# Fitting an antibody to a PRC-barrel protein

The surface this antibody covers is a patch of short strands and loops, where acidic side chains mingle with lysines and a few hydrophobic residues. It belongs to a PRC-barrel domain-containing protein from Methanobrevibacter.

Target sequence: MDMNDFLDMEVIDKEGQSIGKVDTVEFNEETGTINKIVIKLDKGIFSRAKETITFDQIKNIKDVVLLNIIVDMDK

The binder is an antibody Fv, whose heavy and light chains start as: VH: QVQLVQSGAEVKKPGASVKVSCKASGYTFDVYQHHWVRQAPGQGLEWMGWIVPLFGKTNYAQKVQGRVTMTADTSTSTAYMDLRSLRSDDTAVYYCARQRYGNALDVWGQGTTVTVSS VL: DIVMTQTPLSLSVTPGQPASISCKSSQSRVHSNGDSYLYWYLQKPGQPPQLLIYEVSNRFSGVPDRFSGSGSGTDFTLKISRVEAEDVGIYYCMQKNRRTPTFGQGTKVEIK

Folding the sequences together gives this model.
């Protein structure tokens, strides 16, 4: 998949909750690798809340980004 | 086409068990919560629980805790609800539904009528 | 537990007239981060429920624009600007905190 397919992909946590969408990625410019992804949390129209996820926290990426953690959306 | 197709109607006696199936097609079954919701004759909707098929994670309504087991078979994309120690007030239409679009129940099965009578 | 209370429980409407259904939750802003977790369903006679409105005010795909949702905090409203014969059925609101959904008791809408 390319970056266009990945950005805005729905993110689902370990309990099957839709928590938001992929907003951006953080590169390691020395290695050319993606270390982290940043998720725009679905907390309402005016919310700018975001969560940073490391690849260790991702179970798989297919139609959605599936996490192997639970994200606390009550903060 | 996204759909949920449920098993056929069941007639049971008090004290028996029933296992209702819900087969998904047209989407990645494993990752979404699948809910079970029942509706007694002339009554409103009553939530019973959900399962996340990939992890086997479940959450049951307190009213049915201890009598219900929800399972899933990811190889057949099928969710199951097993309700034990049936009583006459378990007579209802049982629906399965997928959770998506900001955690809405967007796709519903056609329903399975379970009748418990002596 | 959150209790969702719908009013009225039954509504008889002349075709082409507006209808309004209220849904109130027992807890204000328990999940303020998830104020968008309020949903509306229609159950037509003999059919399973179908999603109408998700996250308070968003119409689901294929839902006519005569349906609108609004509200915040504990008070939510579904409006039908001009009721048609196909709108007959039982309307349910639902809230879902992060783990457990709760339905209102339903509002039956009929044509008189």
């Amino acid at each position: 998949m390319d970056m266009n397919d990945f950005l805005d992909m729905e993110v689902i946590d370990k309990e099957g909750q839709s928590i938001g969408k992929v907003d951006t990625v953080e590169f390691n410019e020395e290695t050319g690798t993606i270390n982290k992804i940043v998720i725009k949390l679905d907390k309402g129209i005016f919310s700018r809340a975001k969560e940073t996820i490391t690849f260790d926290q991702i179970k798989n990426i297919k139609d959605v980004v599936l996490l192997n953690i639970i994200v606390d959306m009550d903060k | 086409q996204v759909q949920l197709v449920q098993s056929g109607a069941e007639v049971k006696k008090p004290g028996a068990s029933v296992k209702v199936s819900c087969k998904a097609s047209g989407y990645t079954f494993d990752v979404y919560q699948h809910h079970w919701v029942r509706q007694a004759p002339g009554q409103g909707l009553e939530w019973m629980g959900w399962i996340v098929p990939l992890f086997g994670k479940t959450n049951y309504a307190q009213k049915v805790q201890g009598r219900v087991t929800m399972t899933a078979d990811t190889s057949t994309s099928t969710a199951y609800m097993d309700l034990r120690s049936l009583r006459s007030d378990d007579t209802a239409v049982y629906y399965c539904a997928r959770q998506r679009y900001g955690n809405a129940l967007d796709v519903w099965g056609q329903g399975t009528t379970v009748t418990v009578s002596s | 537990d959150i209790v969702m209370t719908q009013t009225p429980l039954s509504l008889s409407v002349t075709p082409g007239q507006p209808a309004s259904i209220s849904c109130k939750s027992s807890q204000s802003r328990v999940h303020s981060n998830g104020d968008s977790y309020l949903y509306w369903y229609l159950q037509k006679p003999g059919q399973p429920p179908q999603l109408l409105i998700y996250e308070v005010s968003n119409r689901f795909s294929g839902v006519p624009d005569r349906f609108s949702g609004s509200g915040s905090g504990t008070d939510f409203t579904l409006k039908i600007s001009r009721v048609e014969a196909e709108d007959v059925g039982i309307y349910y609101c639902m809230q879902k905190n992060r783990r457990t959904p709760t339905f209102g008791q339903g509002t039956k809408v009929e044509i008189k």

Numbering runs sequentially along each chain, with no antibody numbering scheme. Binder residues are marked heavy or light. All structures and outcomes here are computed, not measured. Each variant is built on the current lead, the best design so far, and compared with it.

## 1. Heavy Thr28Lys and light Arg99Tyr

What are heavy Thr28Lys and light Arg99Tyr likely to do to binding? They are predicted to diminish it. In the starting design, heavy Thr28 in CDR-H1 hydrogen-bonds to target Asp63, and light Arg99 in CDR-L3 forms a salt bridge with target Glu15. The variant cannot be placed reliably on the target, so its contacts offer no explanation.

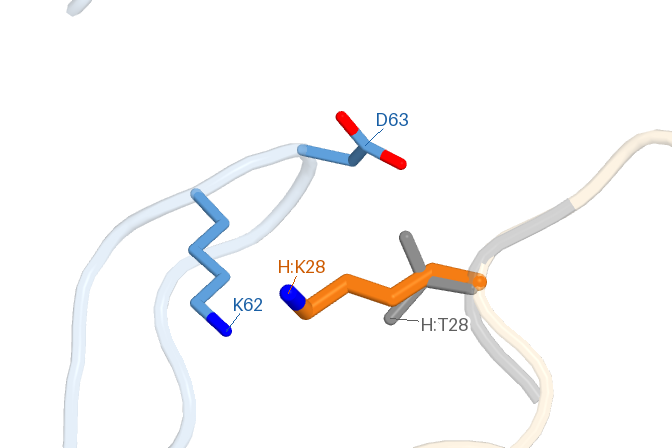
Heavy Thr28Lys overlaid on the earlier pose, with the old side chain gray, the new one orange, and target Lys62 and Asp63 blue. In every panel, a dashed line is a polar contact in that particular model; some don't hold up in repeat predictions, and the text doesn't count them.

## 2. Heavy Arg100Ile and light Ser36Thr

How does binding shift, if at all, with heavy Arg100Ile and light Ser36Thr? The prediction hardly moves. Isoleucine gives up a CDR-H3 salt bridge to target Glu10, but heavy Tyr32 and Tyr101 pick up contacts with that glutamate, perhaps compensating. Light position 36 makes no lasting contact either way.

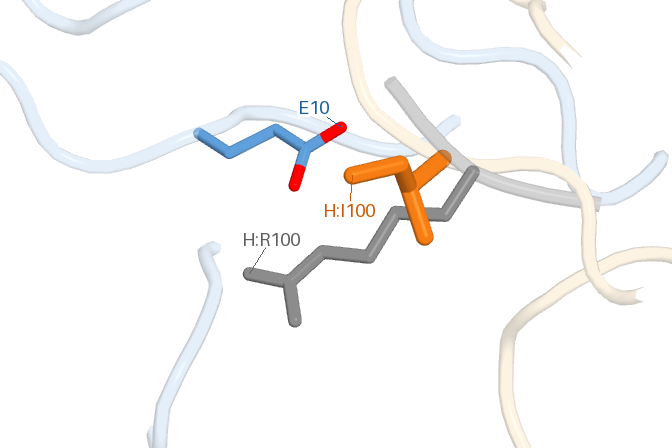
Heavy Arg100Ile beside target Glu10.

## 3. Heavy Thr28Ser and light Asn97Arg

What is the expected outcome of heavy Thr28Ser with light Asn97Arg? Predicted binding is about unchanged, so the starting design stays. Serine loses the hydrogen bond to target Asp63, while heavy Tyr32 settles against that residue. The new arginine only grazes target Asp74. The lost bond appears dispensable in this combination.

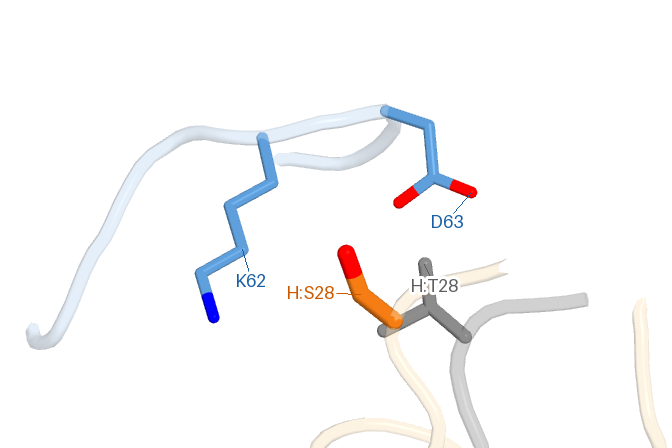
Heavy Thr28Ser near target Lys62 and Asp63.

## 4. Heavy Tyr32Arg

Does binding rise after heavy Tyr32Arg? Yes, it is predicted to rise, and this becomes the current lead. The CDR-H1 tyrosine rests against target Ile12. Arginine keeps that packing and adds a salt bridge to target Glu10. Its long aliphatic stem and charged tip seem well matched to a strand with neighboring hydrophobic and acidic side chains.

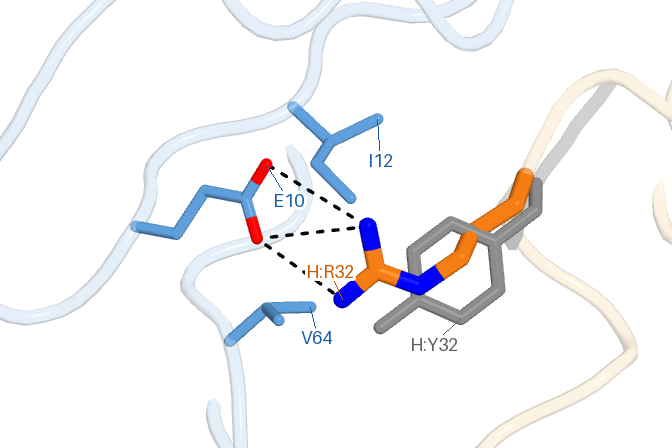
Heavy Tyr32Arg with target Glu10, Ile12 and Val64.

## 5. Heavy Gln99Leu and light Ser36Gln

Would skipping heavy Gln99Leu and light Ser36Gln mean missing a better binder? No, predicted binding declines. Heavy Gln99 in CDR-H3 hydrogen-bonds to target Gln17, which leucine's side chain cannot do. Light position 36 also loses its faint contact with target Lys43 and Gly44. The missing bond is a plausible cause, though the mutations are not tested separately.

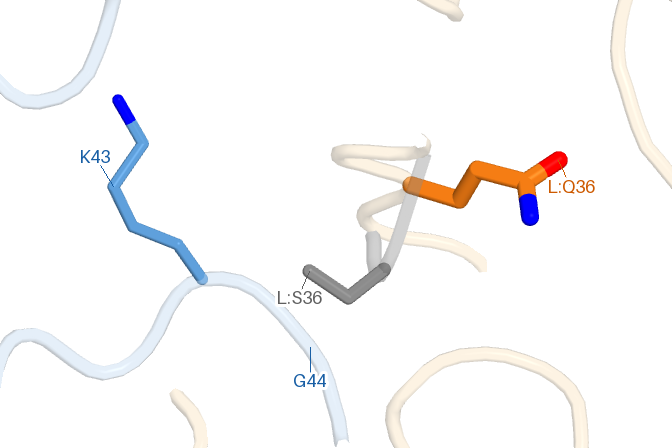
Light Ser36Gln with target Lys43 and Gly44.

## 6. Heavy Arg100Ala and light Asn33His

Is binding lost with heavy Arg100Ala and light Asn33His? No, a gain is predicted, and both carry forward. With heavy Arg32 now pairing with target Glu10, heavy Arg100 only brushes that residue, as does alanine, so trimming it probably costs little. In CDR-L1, histidine packs against target Lys43, which asparagine scarcely reaches. Either mutation could supply the gain.

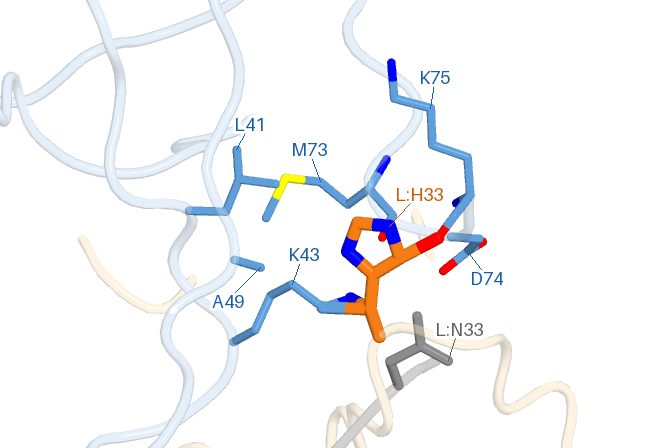
Light Asn33His among target residues including Lys43, Met73 and Asp74.

## 7. Heavy Asp30Glu, heavy Lys57Asn and light Pro101Ala

What are heavy Asp30Glu, heavy Lys57Asn and light Pro101Ala likely to do to binding? They are expected to enhance it, and all three join the current lead. Glutamate, one carbon longer than aspartate, reaches a new salt bridge with target Lys62. In CDR-H2, asparagine largely gives up lysine's packing on target Glu15, while light position 101 stays out of steady contact. The bridge may explain the gain, but its share is unknown.

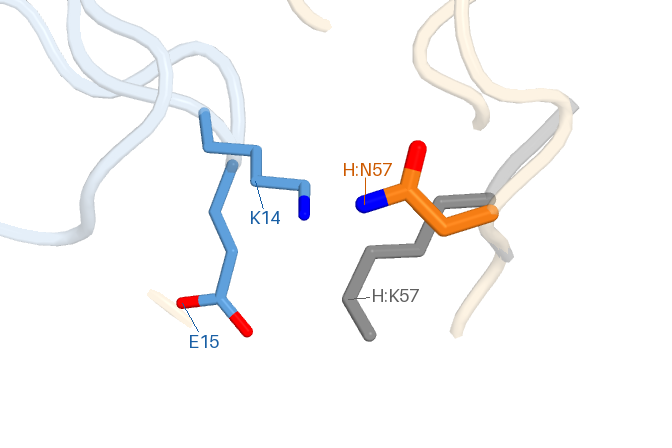
Heavy Lys57Asn beside target Lys14 and Glu15.

## 8. Heavy Val31Asp and light Arg99His

Which way, if any, does binding shift with heavy Val31Asp and light Arg99His? Upward, by prediction, and both are kept. Aspartate retains valine's contact with target Leu66, adds packing on Val64 and hydrogen-bonds to Asn60, despite sitting near the target's negative Asp63. Histidine replaces the salt bridge to target Glu15 with a hydrogen bond.

Elsewhere, heavy Asn57 gains a bond to the backbone of target Lys14, and heavy Gln99 switches from target Gln17 to the Gly16 backbone. The benefit may be spread across these adjustments.

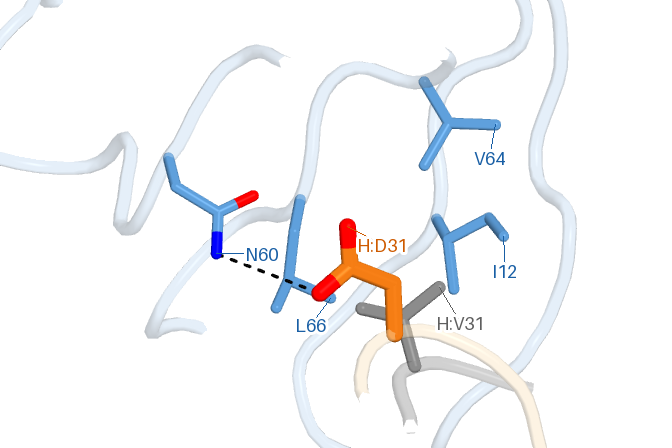
Heavy Val31Asp with target Ile12, Asn60, Val64 and Leu66.

## 9. Light His31Gln and light Asp35Lys

What should we expect from light His31Gln and light Asp35Lys? Modelled binding stays about the same, so neither is kept. Light position 31 has no stable contact before or after. Lysine removes a negative charge near target Asp74 and forms a salt bridge with target Asp42. That looks favorable, and the contacts do not explain the flat result.

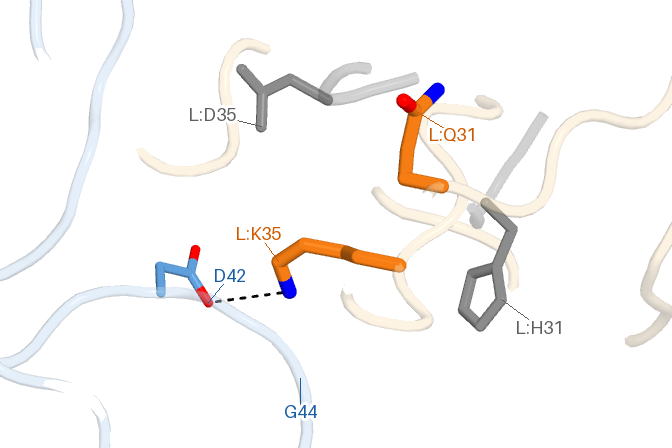
Light Asp35Lys and His31Gln with target Asp42 and Gly44, the old binder overlaid on the new pose.

## 10. Light Arg98Trp

Does binding rise after light Arg98Trp? No, it is predicted to fall sharply. In the current lead, this CDR-L3 arginine forms salt bridges with target Asp13 and Glu15, lies against Gln17 and hydrogen-bonds to the Val71 backbone. Tryptophan packs against target Gln17 and Met73 but makes none of those polar links. Bulk seems a poor substitute for charge at this acidic loop.

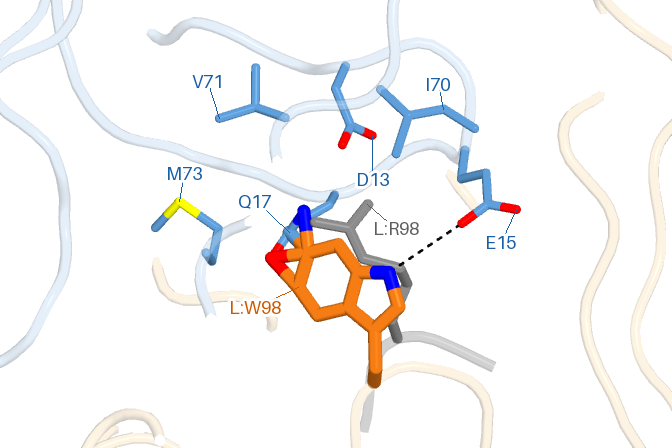
Light Arg98Trp with target Asp13, Glu15, Gln17, Val71 and Met73.

## 11. Heavy Tyr101Arg and light Arg98Ser

Would passing over heavy Tyr101Arg and light Arg98Ser cost us a better binder? No, computed binding drops steeply. Serine touches target Gln17 but loses the salt bridges and backbone bond of light Arg98. The new CDR-H3 arginine keeps tyrosine's hold on target Glu10, trading packing on Lys21 for a bond to the Asp8 backbone. Both mutations may contribute.

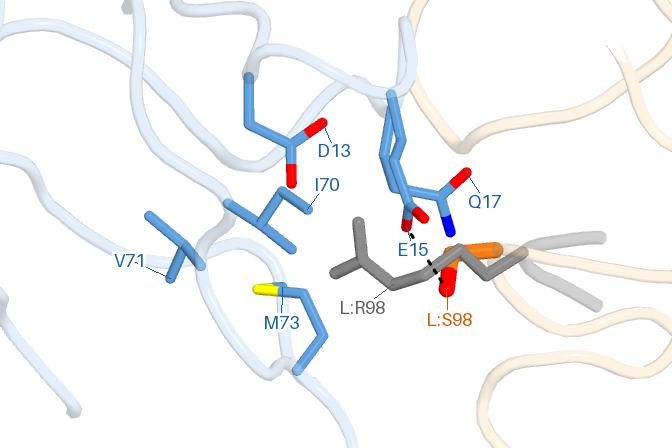
Light Arg98Ser with target Asp13, Glu15, Gln17 and Val71.

## 12. Heavy Gln99Ser and light Arg98Tyr

Is binding lost with heavy Gln99Ser and light Arg98Tyr? Yes, a large decline is predicted. The shorter serine loses glutamine's hydrogen bond to the target Gly16 backbone. Tyrosine leans on target Asp74 and replaces none of arginine's salt bridges, which again suggests that the positive charge matters.

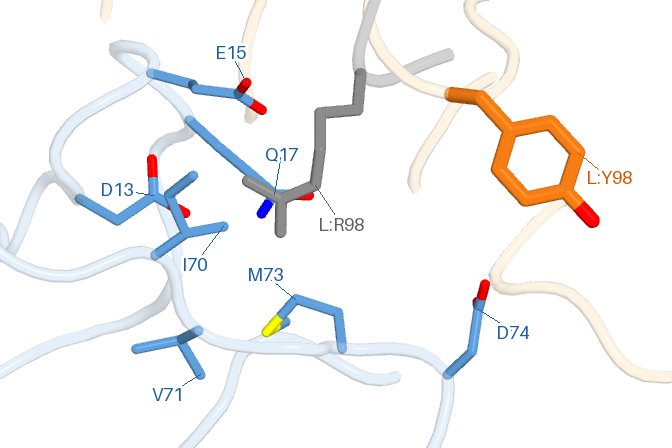
Light Arg98Tyr with target Asp13, Glu15, Gln17 and Asp74.

## 13. Heavy Trp50Tyr and heavy Asn103Ser

What is the likely effect of heavy Trp50Tyr and heavy Asn103Ser? They are predicted to diminish binding. Either aromatic residue only skims target Glu15. Heavy Asn103 fits against target Gln17 and Ser18 and bonds to the Ser18 backbone, whereas serine just bonds to Gln17. Losing that fit may matter, as may the loss of heavy Asn57's bond to target Lys14.

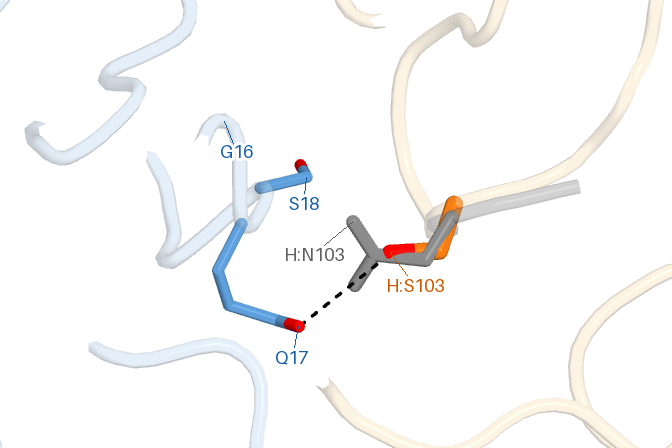
Heavy Asn103Ser beside target Gly16, Gln17 and Ser18.

## 14. Heavy Tyr27Phe and heavy Tyr101Arg

Does binding shift with heavy Tyr27Phe and heavy Tyr101Arg? It shifts downward in the prediction. Phenylalanine loses a glancing contact with target Asp63. Arginine again holds target Glu10 and reaches the Asp8 backbone, but leaves Lys21. An aromatic ring may suit that lysine better than another positive charge does, although this mutation is never tested alone.

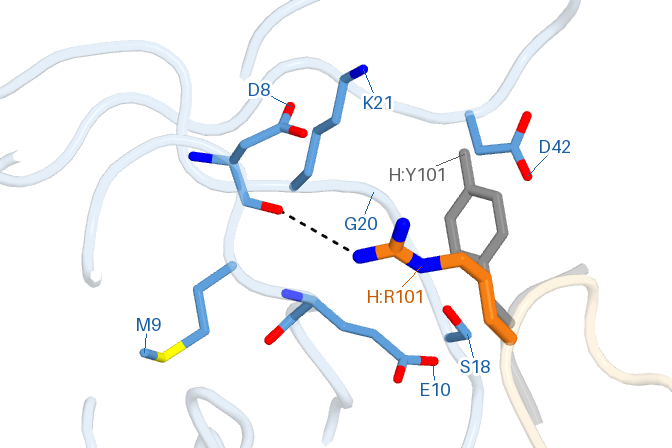
Heavy Tyr101Arg with target Asp8, Glu10 and Lys21.

## 15. Heavy Tyr27Glu and light Arg98Glu

What outcome is expected for heavy Tyr27Glu with light Arg98Glu? A large drop in predicted binding. The heavy-chain glutamate puts negative charge beside target Asp63, which tyrosine merely brushes. The light-chain glutamate forfeits arginine's salt bridges and sits near target Glu15, Asp72 and Asp74. Lost attraction and added repulsion likely outweigh its backbone-mediated hydrogen bonds.

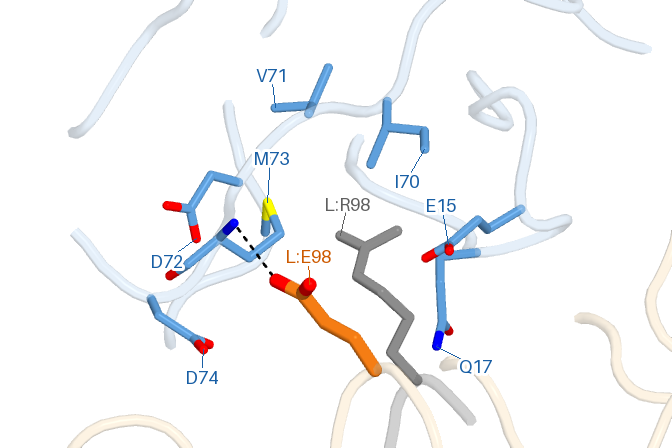
Light Arg98Glu with target Glu15, Gln17, Asp72 and Asp74.

## 16. Heavy Ala100Glu

Does binding rise after heavy Ala100Glu? No, modelled binding falls a long way. Alanine hardly touches target Glu10, while glutamate brings a like charge close to it. Heavy Arg32 also leaves target Glu10 and Ile12 to pair with Asp63. One misplaced charge thus appears to undo a neighbor's useful contacts.

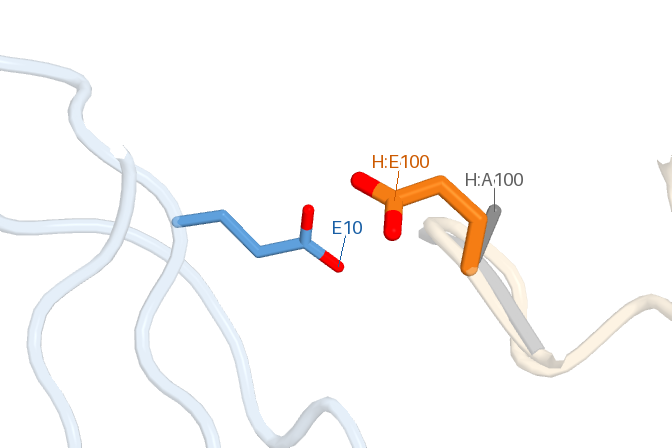
Heavy Ala100Glu beside target Glu10.

## What this target wants

The best design is variant 8, with a confidently modelled interface and far better predicted binding than the start. It carries heavy Asp30Glu, Val31Asp, Tyr32Arg, Lys57Asn and Arg100Ala, plus light Asn33His, Arg99His and Pro101Ala.

Its sequence: VH: QVQLVQSGAEVKKPGASVKVSCKASGYTFEDRQHHWVRQAPGQGLEWMGWIVPLFGNTNYAQKVQGRVTMTADTSTSTAYMDLRSLRSDDTAVYYCARQAYGNALDVWGQGTTVTVSS VL: DIVMTQTPLSLSVTPGQPASISCKSSQSRVHSHGDSYLYWYLQKPGQPPQLLIYEVSNRFSGVPDRFSGSGSGTDFTLKISRVEAEDVGIYYCMQKNRHTATFGQGTKVEIK

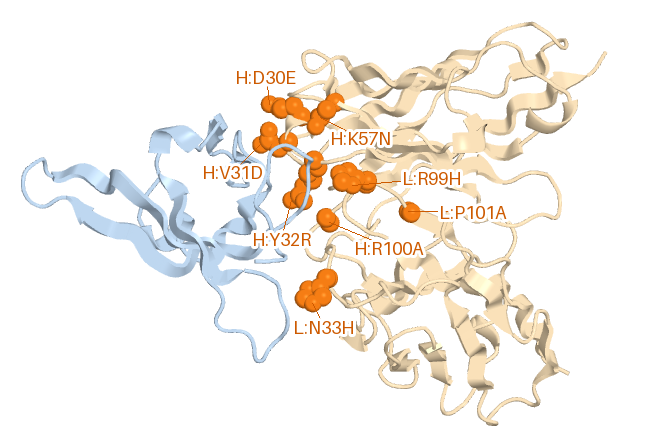
The final complex, with the target pale blue, the binder pale orange and side chains that differ from the start as orange spheres.

The predictions favor well-placed arginines most clearly: light Arg98 against target Asp13 and Glu15, and heavy Arg32 across target Glu10 and Ile12. Single mutations support both. Acidic residues have a place too, with heavy Glu30 reaching target Lys62 and heavy Asp31 bonding to target Asn60, though each arrives alongside other mutations.

With the same caution, the predictions favor keeping the amides of heavy Gln99 and Asn103 for the target backbone at Gly16 and Ser18, and the ring of heavy Tyr101 for target Lys21. Heavy Leu54 and Phe55 supply hydrophobic packing around target Lys59 and Leu66, but are never varied.

The changes to avoid are replacing light Arg98 with an aromatic, small or acidic residue, and putting negative charge at heavy position 100, where a small, neutral alanine sits comfortably beside target Glu10.